The target is the protein Sensors of blue-light using FAD from Sphingopyxis terrae, possibly just one domain of it.

Target sequence: MPLPATASRSLLYVSTSLVPRRDADAIIAELVASSRRHNQRAQITGALMYSERHFVQIIEGPPIAIGSLLARLDIDPRHRDLCILYDADNHPRRFADWSLAYFGPDRLIAPYIEAALARGGAPEAAVLIDAIAAFAAAADGTAHDAG

Starting binder sequence: QKFKLNKDKKYKVEFDLDGEPYRTLTVNADEAKKFLKLFKELFKLLDEDDEDDFPFEDKSPDLFFSLSFKGDDEKFDIYIYELDSKSQ

A model of the two together, with the target as the first chain:
């Protein structure tokens, strides 16, 4: 039985990457490793995708923990122009199996990011979250896929 | 005509970027249905010209769905193929 609706806050953001492409593999591997460690301690789950131009991340967890993480993300020098596209309380987790699922560099998410940035509405954010979830599920189902 | 997905089959989702193969996913019918919905919703959100919602008979007899659009200076082509349920 899940805990009562003291439930996870769900937050989706897009940001502009400042990671140089030639250094991206190493910088993002460290980013993912440190994020997984933090998220495990803070009861945060979610997914991150990197399109070479943008980061997009959905994070889920206790509202205070999400707020603290957001504050750190806002000053992280690996990106800029953090844009919150969705922020809601009391949502069941969609990424509960991952402290952070990561997919990238991968241009497949770019059209969904562009749509969400261009229109900025709840429908666009919902489609972007659904896309992240579909890619995460497909990658998990193949387990051995490096891409 | 509506898409008819077979629960006993797998589907291959191929993404081409600027005309070149980029990524391939093998998914079950439920996952394929989610991708189909996402691709249709993406098309609506992009408000693009619709030149891609037609069958591609020359590609493969197993071709189930295709969609093309132009994003950030790049063209994406998406194809879904139905695979043999025995995973031959």
């Amino acid at each position: 039985m899940p805990l009562p609706a003291t439930a996870s806050r769900s937050l989706l953001y897009v940001s502009t990457s400042l990671v140089p492409r030639r250094d991206a593999d190493a910088i993002i591997a460290e980013l993912v490793a440190s994020s997984r460690r933090h998220n495990q301690r803070a009861q945060i789950t979610g997914a991150l995708m990197y399109s070479e131009r943008h980061f997009v991340q959905i994070i889920e967890g206790p509202p205070i923990a999400i707020g603290s993480l957001l504050a750190r993300l806002d000053i992280d020098p690996r990106h800029r122009d953090l844009c919150i596209l969705y922020d809601a309380d009391n949502h069941p987790r969609r990424f509960a199996d991952w402290s952070l699922a990561y997919f990238g560099p991968d241009r497949l998410i770019a059209p969904y990011i562009e749509a969400a940035l261009a229109r900025g509405g709840a429908p666009e954010a919902a489609v972007l979250i659904d896309a992240i979830a579909a890619f995460a599920a497909a990658a998990d189902g193949t387990a051995h896929d490096a891409g | 005509q509506k898409f008819k997905l077979n629960k006993d089959k797998k589907y291959k989702v191929e993404f081409d970027l600027d005309g070149e193969p980029y990524r391939t996913l093998t998914v079950n019918a439920d996952e394929a249905k989610k991708f189909l919905k996402l691709f249709k919703e993406l098309f609506k959100l992009l408000d693009e010209d619709d030149e891609d919602d037609f069958p591609f008979e020359d590609k493969s007899p197993d071709l189930f769905f295709s969609l093309s659009f132009k994003g950030d200076d790049e063209k994406f082509d998406i194809y879904i193929y139905e695979l043999d349920s025995k995973s031959q």

All structures and binding effects here are computed rather than measured, and could be mistaken.

## Step 1

Is R23H/L25I/L42E predicted to bind less well than the starting design?

Result: Yes, far weaker binding is predicted, so the start is retained. The binder's Leu42, on its helix, packs against target Pro111 and Tyr112, where burying glutamate is probably costly. The variant has no reliable pose, and the two strand substitutions may also contribute.

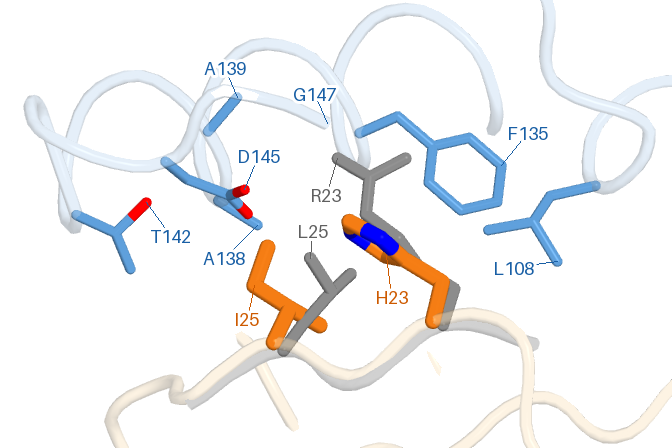
R23H/L25I overlaid on the earlier pose near target Leu108 and Phe135, with old side chains gray, new ones orange and target residues blue. Here and below, any dashes link polar atoms that lie close in one sampled model; the discussion ignores those that don't recur across predictions.

## Step 2

Is E31K/L42R/E74K/F76L bad news for predicted binding?

Result: Yes, predicted binding suffers badly. Binder position 42 again receives a charge, and Lys74 replaces a glutamate that pairs with target Arg107, plausibly turning attraction into repulsion.

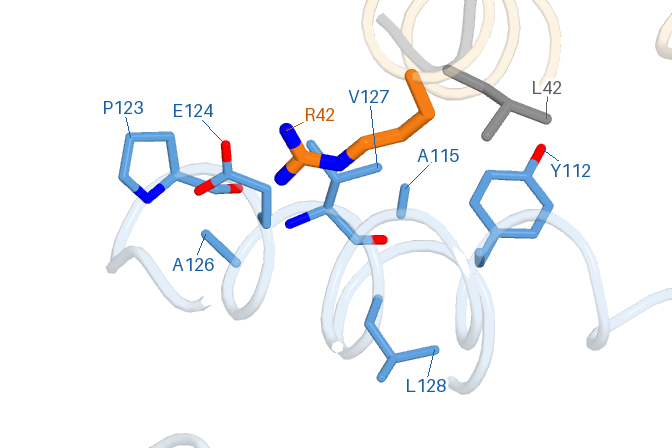
L42R overlaid on the earlier pose near target Tyr112 and Val127.

## Step 3

Before R23Q/E41D goes on the order sheet, is it expected to hurt binding?

Result: No, it is predicted to be essentially neutral, and is not adopted. Binder Gln23 gives up arginine's salt bridge to target Asp106 but still touches Leu108, so that bridge looks dispensable. Binder Asp41 keeps the contact with target Val127.

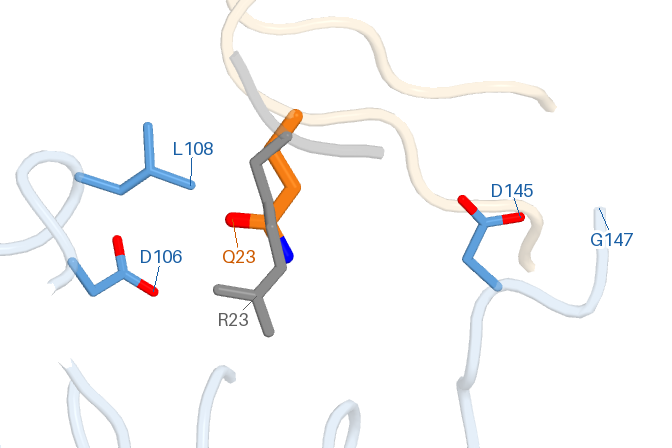
R23Q beside target Asp106 and Leu108.

## Step 4

Is Y22R/R23H/F39L expected to bind less well than the best design so far?

Result: Yes, much weaker binding is expected. The binder's Tyr22, on its second strand, lies against target residues 106 to 108 and hydrogen-bonds to Arg107's backbone. Swapping in arginine removes the ring and brings like charges together, a possible cause.

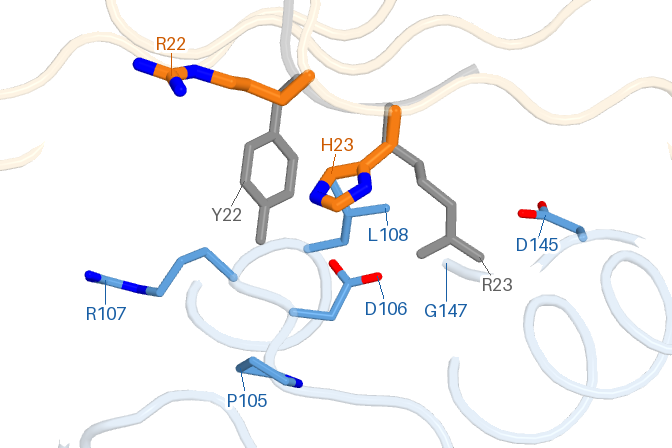
Y22R/R23H overlaid on the earlier pose near target Asp106 and Arg107.

## Step 5

Does F15S/R23Q/E31A/L46F spell trouble?

Result: Yes, predicted binding falls. The binder's Phe15, on its first strand, covers target Leu108 and Phe135, which small, polar serine could hardly do. With R23Q tolerated earlier, F15S is the leading suspect.

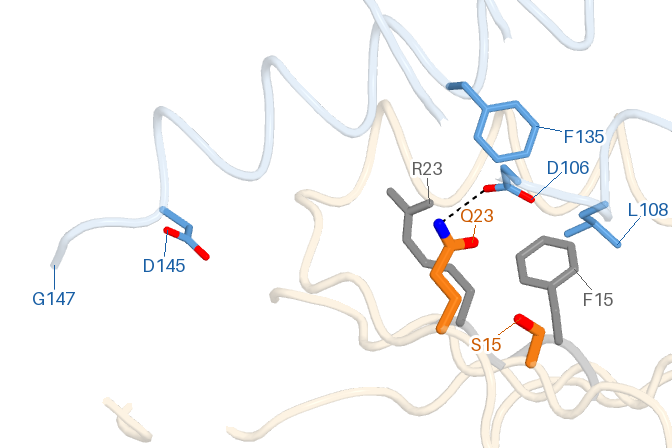
F15S/R23Q near target Asp106, Leu108 and Phe135.

## Step 6

Would choosing R23I/E31R mean losing predicted affinity?

Result: Yes, predicted affinity drops. The binder loses its seemingly dispensable bridge to target Asp106, while its Glu31 only grazed target Ala137 and Ala138. These contacts leave the decline unexplained.

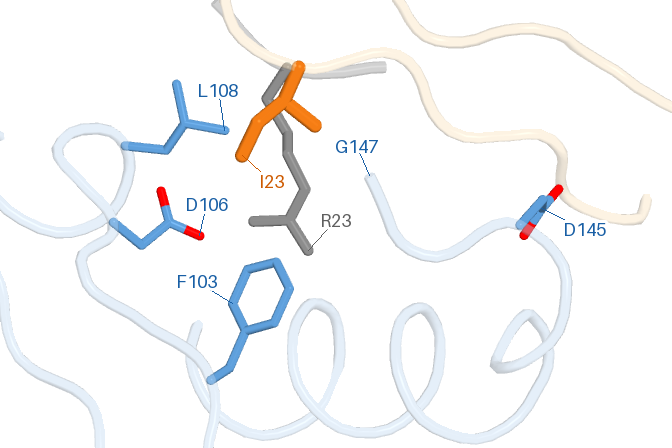
R23I near target Asp106 and Leu108.

## Step 7

Is weaker binding predicted for L25T/F35P/D72K?

Result: Yes, weaker binding is predicted. Binder Leu25 and Phe35 both pack on target Phe135; threonine offers less nonpolar surface, and proline may distort the helix. Binder Lys72 also replaces the salt-bridge partner of target Arg53.

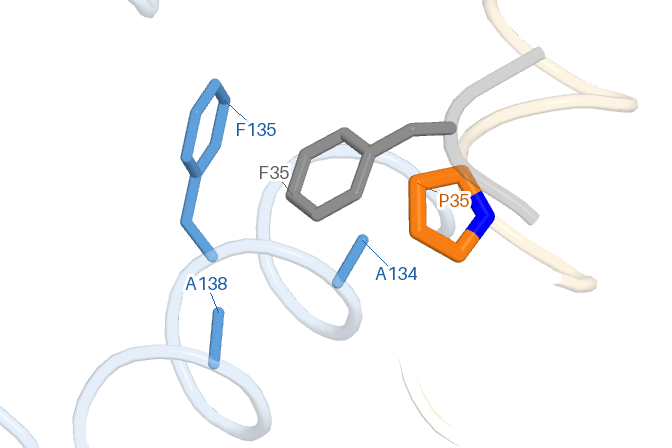
F35P overlaid on the earlier pose near target Ala134, Phe135 and Ala138.

## Step 8

Is L25F/F39E/Y79K bad news?

Result: No, good news: predicted binding rises, and all three substitutions carry forward. Where binder Leu25 reached only target Phe135, phenylalanine adds Phe103, Leu108, Ala138 and Ala139, apparently filling a broad hydrophobic patch. Binder Glu39 hydrogen-bonds to target Tyr112, which Phe39 merely brushed. Binder position 79 makes no lasting contact.

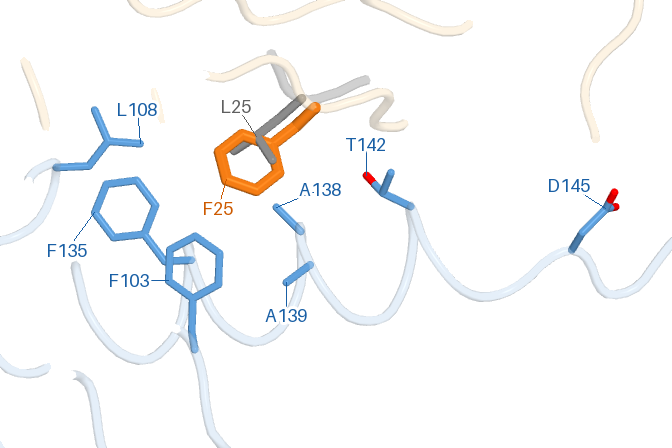
L25F among target Phe103, Leu108, Phe135, Ala138 and Ala139.

## Step 9

Before L38N/L42F/D72Q is ordered, is it expected to hurt binding?

Result: Yes, modelled binding suffers greatly. Binder Leu38 packs on target Tyr112, Asp130 and Ala131, where asparagine might bury an unsatisfied amide. Binder Phe42 stays hydrophobic but may be too bulky.

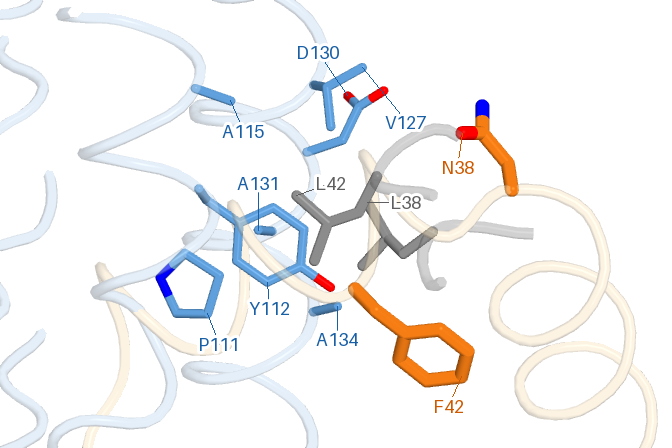
L38N/L42F overlaid on the earlier pose near target Pro111, Tyr112 and Ala131.

## Step 10

Is F35Y/L38W expected to bind less well?

Result: Yes, far weaker binding is expected. Both substitutions enlarge binder side chains facing the target helix that carries Ala131, Ala134 and Ala138. Crowding is a reasonable guess, though no dependable pose confirms it.

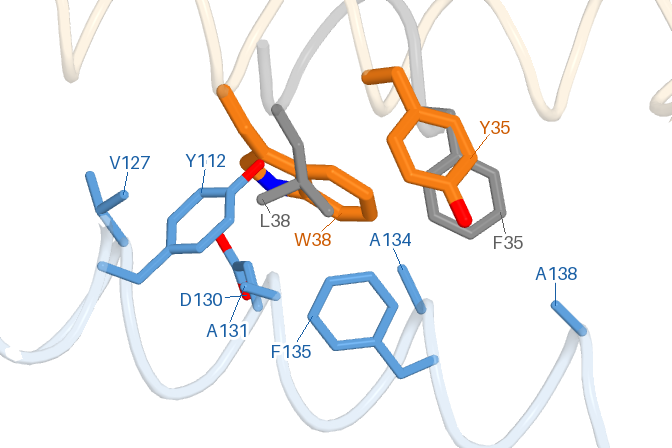
F35Y/L38W near target Tyr112, Ala131 and Phe135.

## Step 11

Does L17I/L45M/D72N spell trouble?

Result: No, predicted binding improves, and all three are kept. Binder Ile17 packs on target Arg107 and Leu108, where leucine only skimmed Arg107. The binder's flexible Met45 adds target Ala115 to Glu124 and Val127. In a binder loop, Asn72 loses the bridge to target Arg53 and most contact with Glu114, but may relieve repulsion from that glutamate.

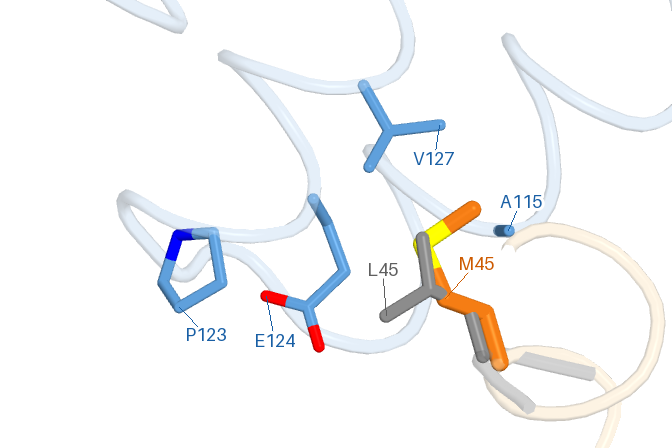
L45M near target Ala115, Glu124 and Val127.

## Step 12

Would choosing Y22E/L38V/E39P cost predicted affinity?

Result: Yes, predicted affinity falls sharply. The binder loses Tyr22's ring and Glu39's hydrogen-bonding side chain, which met target Arg107 and Tyr112 respectively. Valine and especially proline are also poor helix formers.

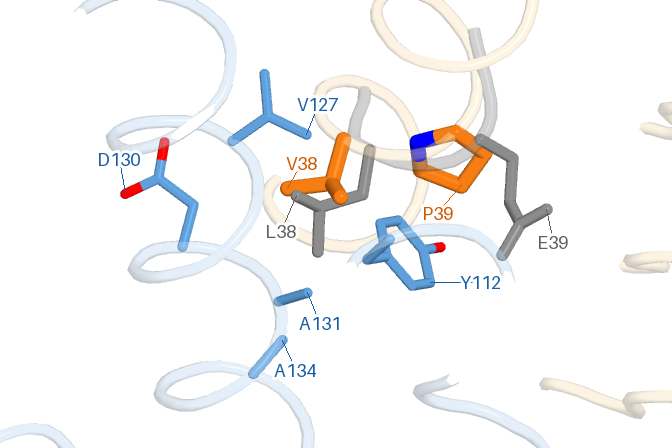
L38V/E39P overlaid on the earlier pose near target Tyr112 and Ala131.

## Step 13

Is R23L/L38M/N72G predicted to bind less well than the best design so far?

Result: Yes, much weaker binding is predicted. Binder Met38 leaves target Tyr112, Val127 and Asp130 for Ala134 and Phe135, perhaps unsettling the fit. Binder Leu23 trades target Asp106 for Phe103, and binder Gly72 makes no lasting contact.

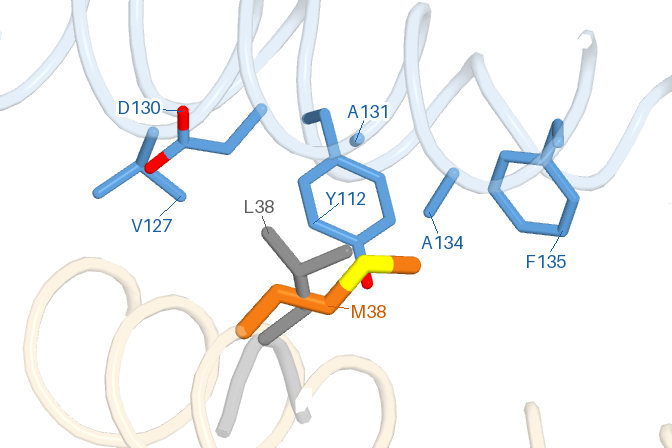
L38M near target Tyr112, Ala131, Ala134 and Phe135.

## Step 14

Is F3V/F35L/L38A/F64V bad news?

Result: No, predicted binding rises, and all four carry forward. Binder Leu35 keeps phenylalanine's contacts with target Ala134, Phe135 and Ala138. Binder Ala38 touches fewer residues than leucine, but it and Glu39 gain backbone hydrogen bonds to target Tyr112. Smaller side chains may let the helix settle closer, although binder positions 3 and 64, off the interface, could also matter.

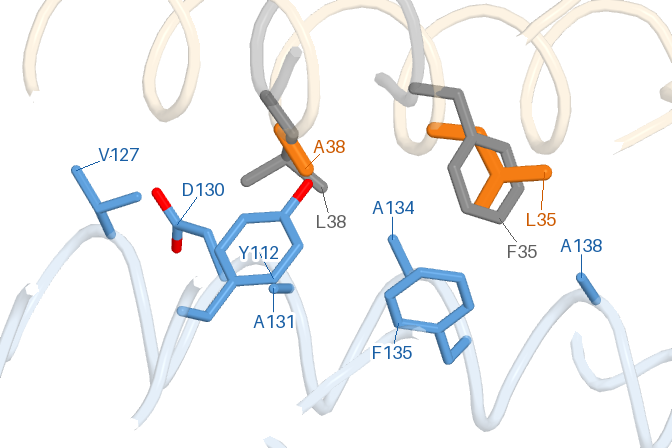
F35L/L38A near target Tyr112, Ala131 and Phe135.

## Step 15

Before R23T/V27I/N28Q is ordered, is it expected to hurt binding?

Result: Yes, predicted binding suffers heavily. Binder Thr23 may be too short to cover target Leu108 as arginine and glutamine do. Binder Ile27 also adds bulk where valine already meets target Ala138.

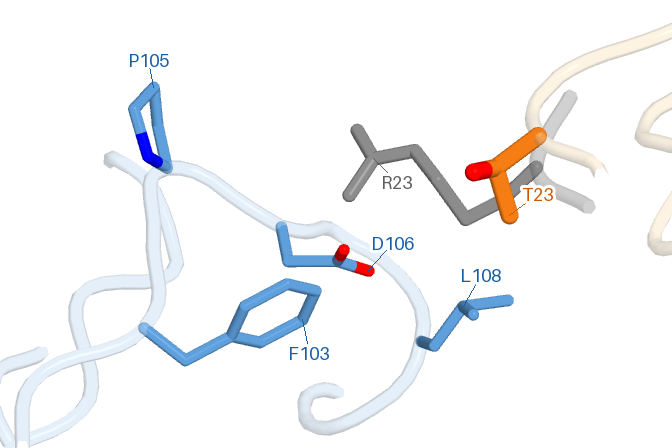
R23T overlaid on the earlier pose near target Asp106 and Leu108.

## Step 16

Is K10R/F15S/F25Y/E31M expected to bind less well?

Result: Yes, far weaker binding is expected. The binder again loses Phe15's ring, and its Tyr25 would bring a hydroxyl to the nonpolar patch around target Phe103 and Phe135. Either could be responsible.

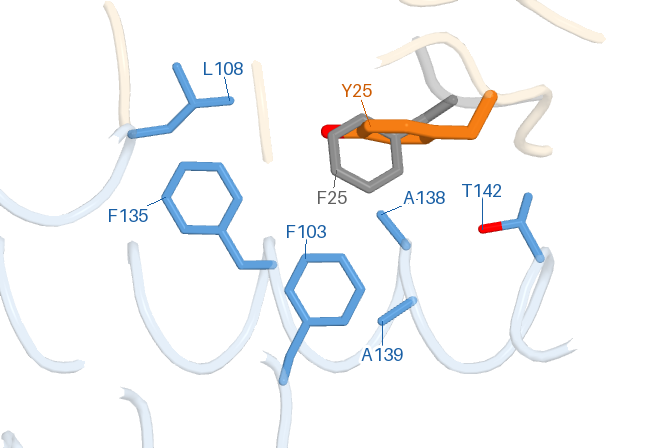
F25Y near target Phe103, Phe135 and Ala139.

## Step 17

Does V27I/E41F/F76Y spell trouble?

Result: Yes, modelled binding drops steeply. On the binder's fourth strand, Tyr76 keeps target Pro111 but loses Leu108. Binder Phe41 gains target Glu124 and Ile27 still meets Ala138, yet nearby Phe25 loses target Phe103 and Ala139. Added bulk may be displacing existing contacts.

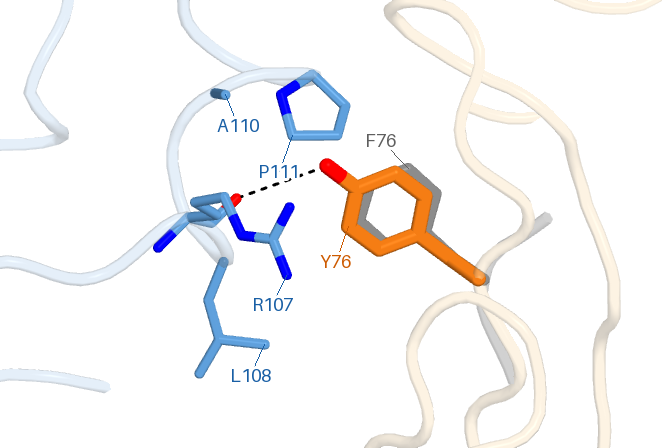
F76Y near target Leu108 and Pro111.

## Step 18

Would choosing K34P/G71S cost predicted affinity?

Result: No, it is predicted to help, and both are kept. Binder Pro34 preserves lysine's contact with target Ala134, and sits early in the helix, where proline can be easier to accommodate. On the binder's third strand, Ser71 reaches target Pro111, giving a contact that glycine lacked.

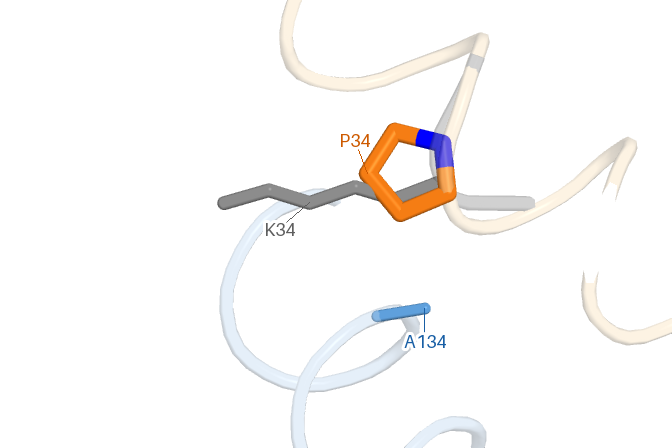
K34P beside target Ala134.

## Step 19

Is weaker binding predicted for K7P/T26I/L46E?

Result: Yes, much weaker binding is predicted. None of the new side chains holds a target contact. Binder position 26 loses its backbone hydrogen bond to target Thr142, and binder Lys10 and Ala38 lose their links to target Asp145 and Ala131, with Ala38's bond to Tyr112 also gone. A few gains elsewhere apparently cannot compensate.

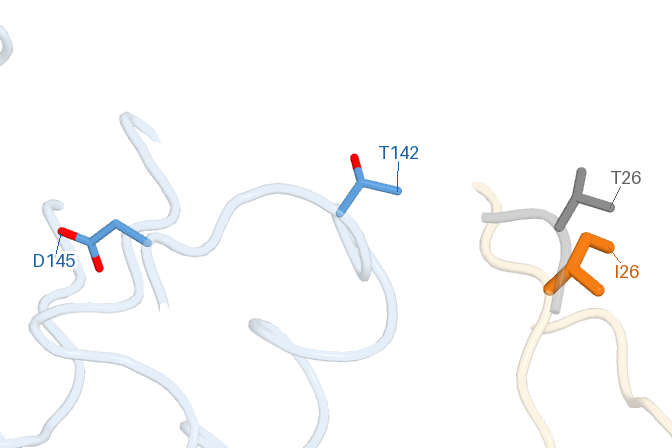
T26I near target Thr142 and Asp145.

## What the predictions favor

The best design comes from step 18, combines the substitutions of steps 8, 11, 14 and 18, and is predicted to bind far better than the start.

Final binder sequence: QKVKLNKDKKYKVEFDIDGEPYRTFTVNADEAKPLLKAEKELFKMLDEDDEDDFPFEDKSPDLVFSLSFKSNDEKFDIKIYELDSKSQ

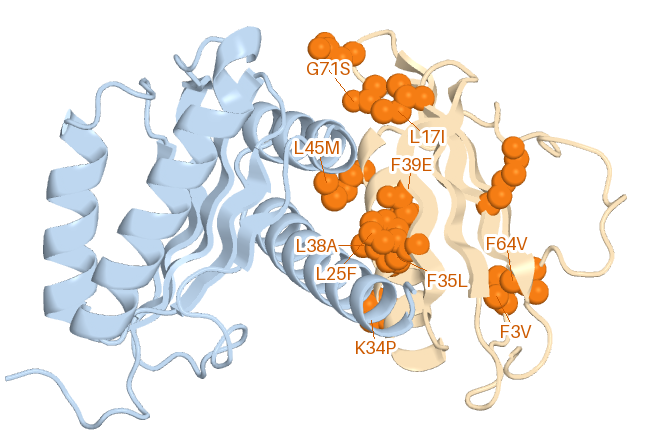
The final complex, with the target pale blue, the binder pale orange and changed side chains as orange spheres.

The predictions favor hydrophobic coverage of target Leu108, Pro111 and Phe135, supplied by binder Phe15, Tyr22, Phe25, Phe69 and Phe76. Along the binder helix they favor compact side chains at 34, 35 and 38 against the target's alanines, leucine at 42 against Pro111 and Tyr112, and methionine at 45 against Val127.

Polar contacts complete the modelled interface: binder Glu39 with target Tyr112, Glu74 with Arg107, Lys10 with Asp145, and a long side chain at 23 beside Asp106. Binder position 72 does well with neutral asparagine.

Because substitutions came in groups, individual blame remains an inference. Still, the predictions argue against charge at binder position 42, losing the rings at 15 or 22, adding hydroxyls at 25 or 76, extra bulk at 27 or 38, and proline at 35 or 39.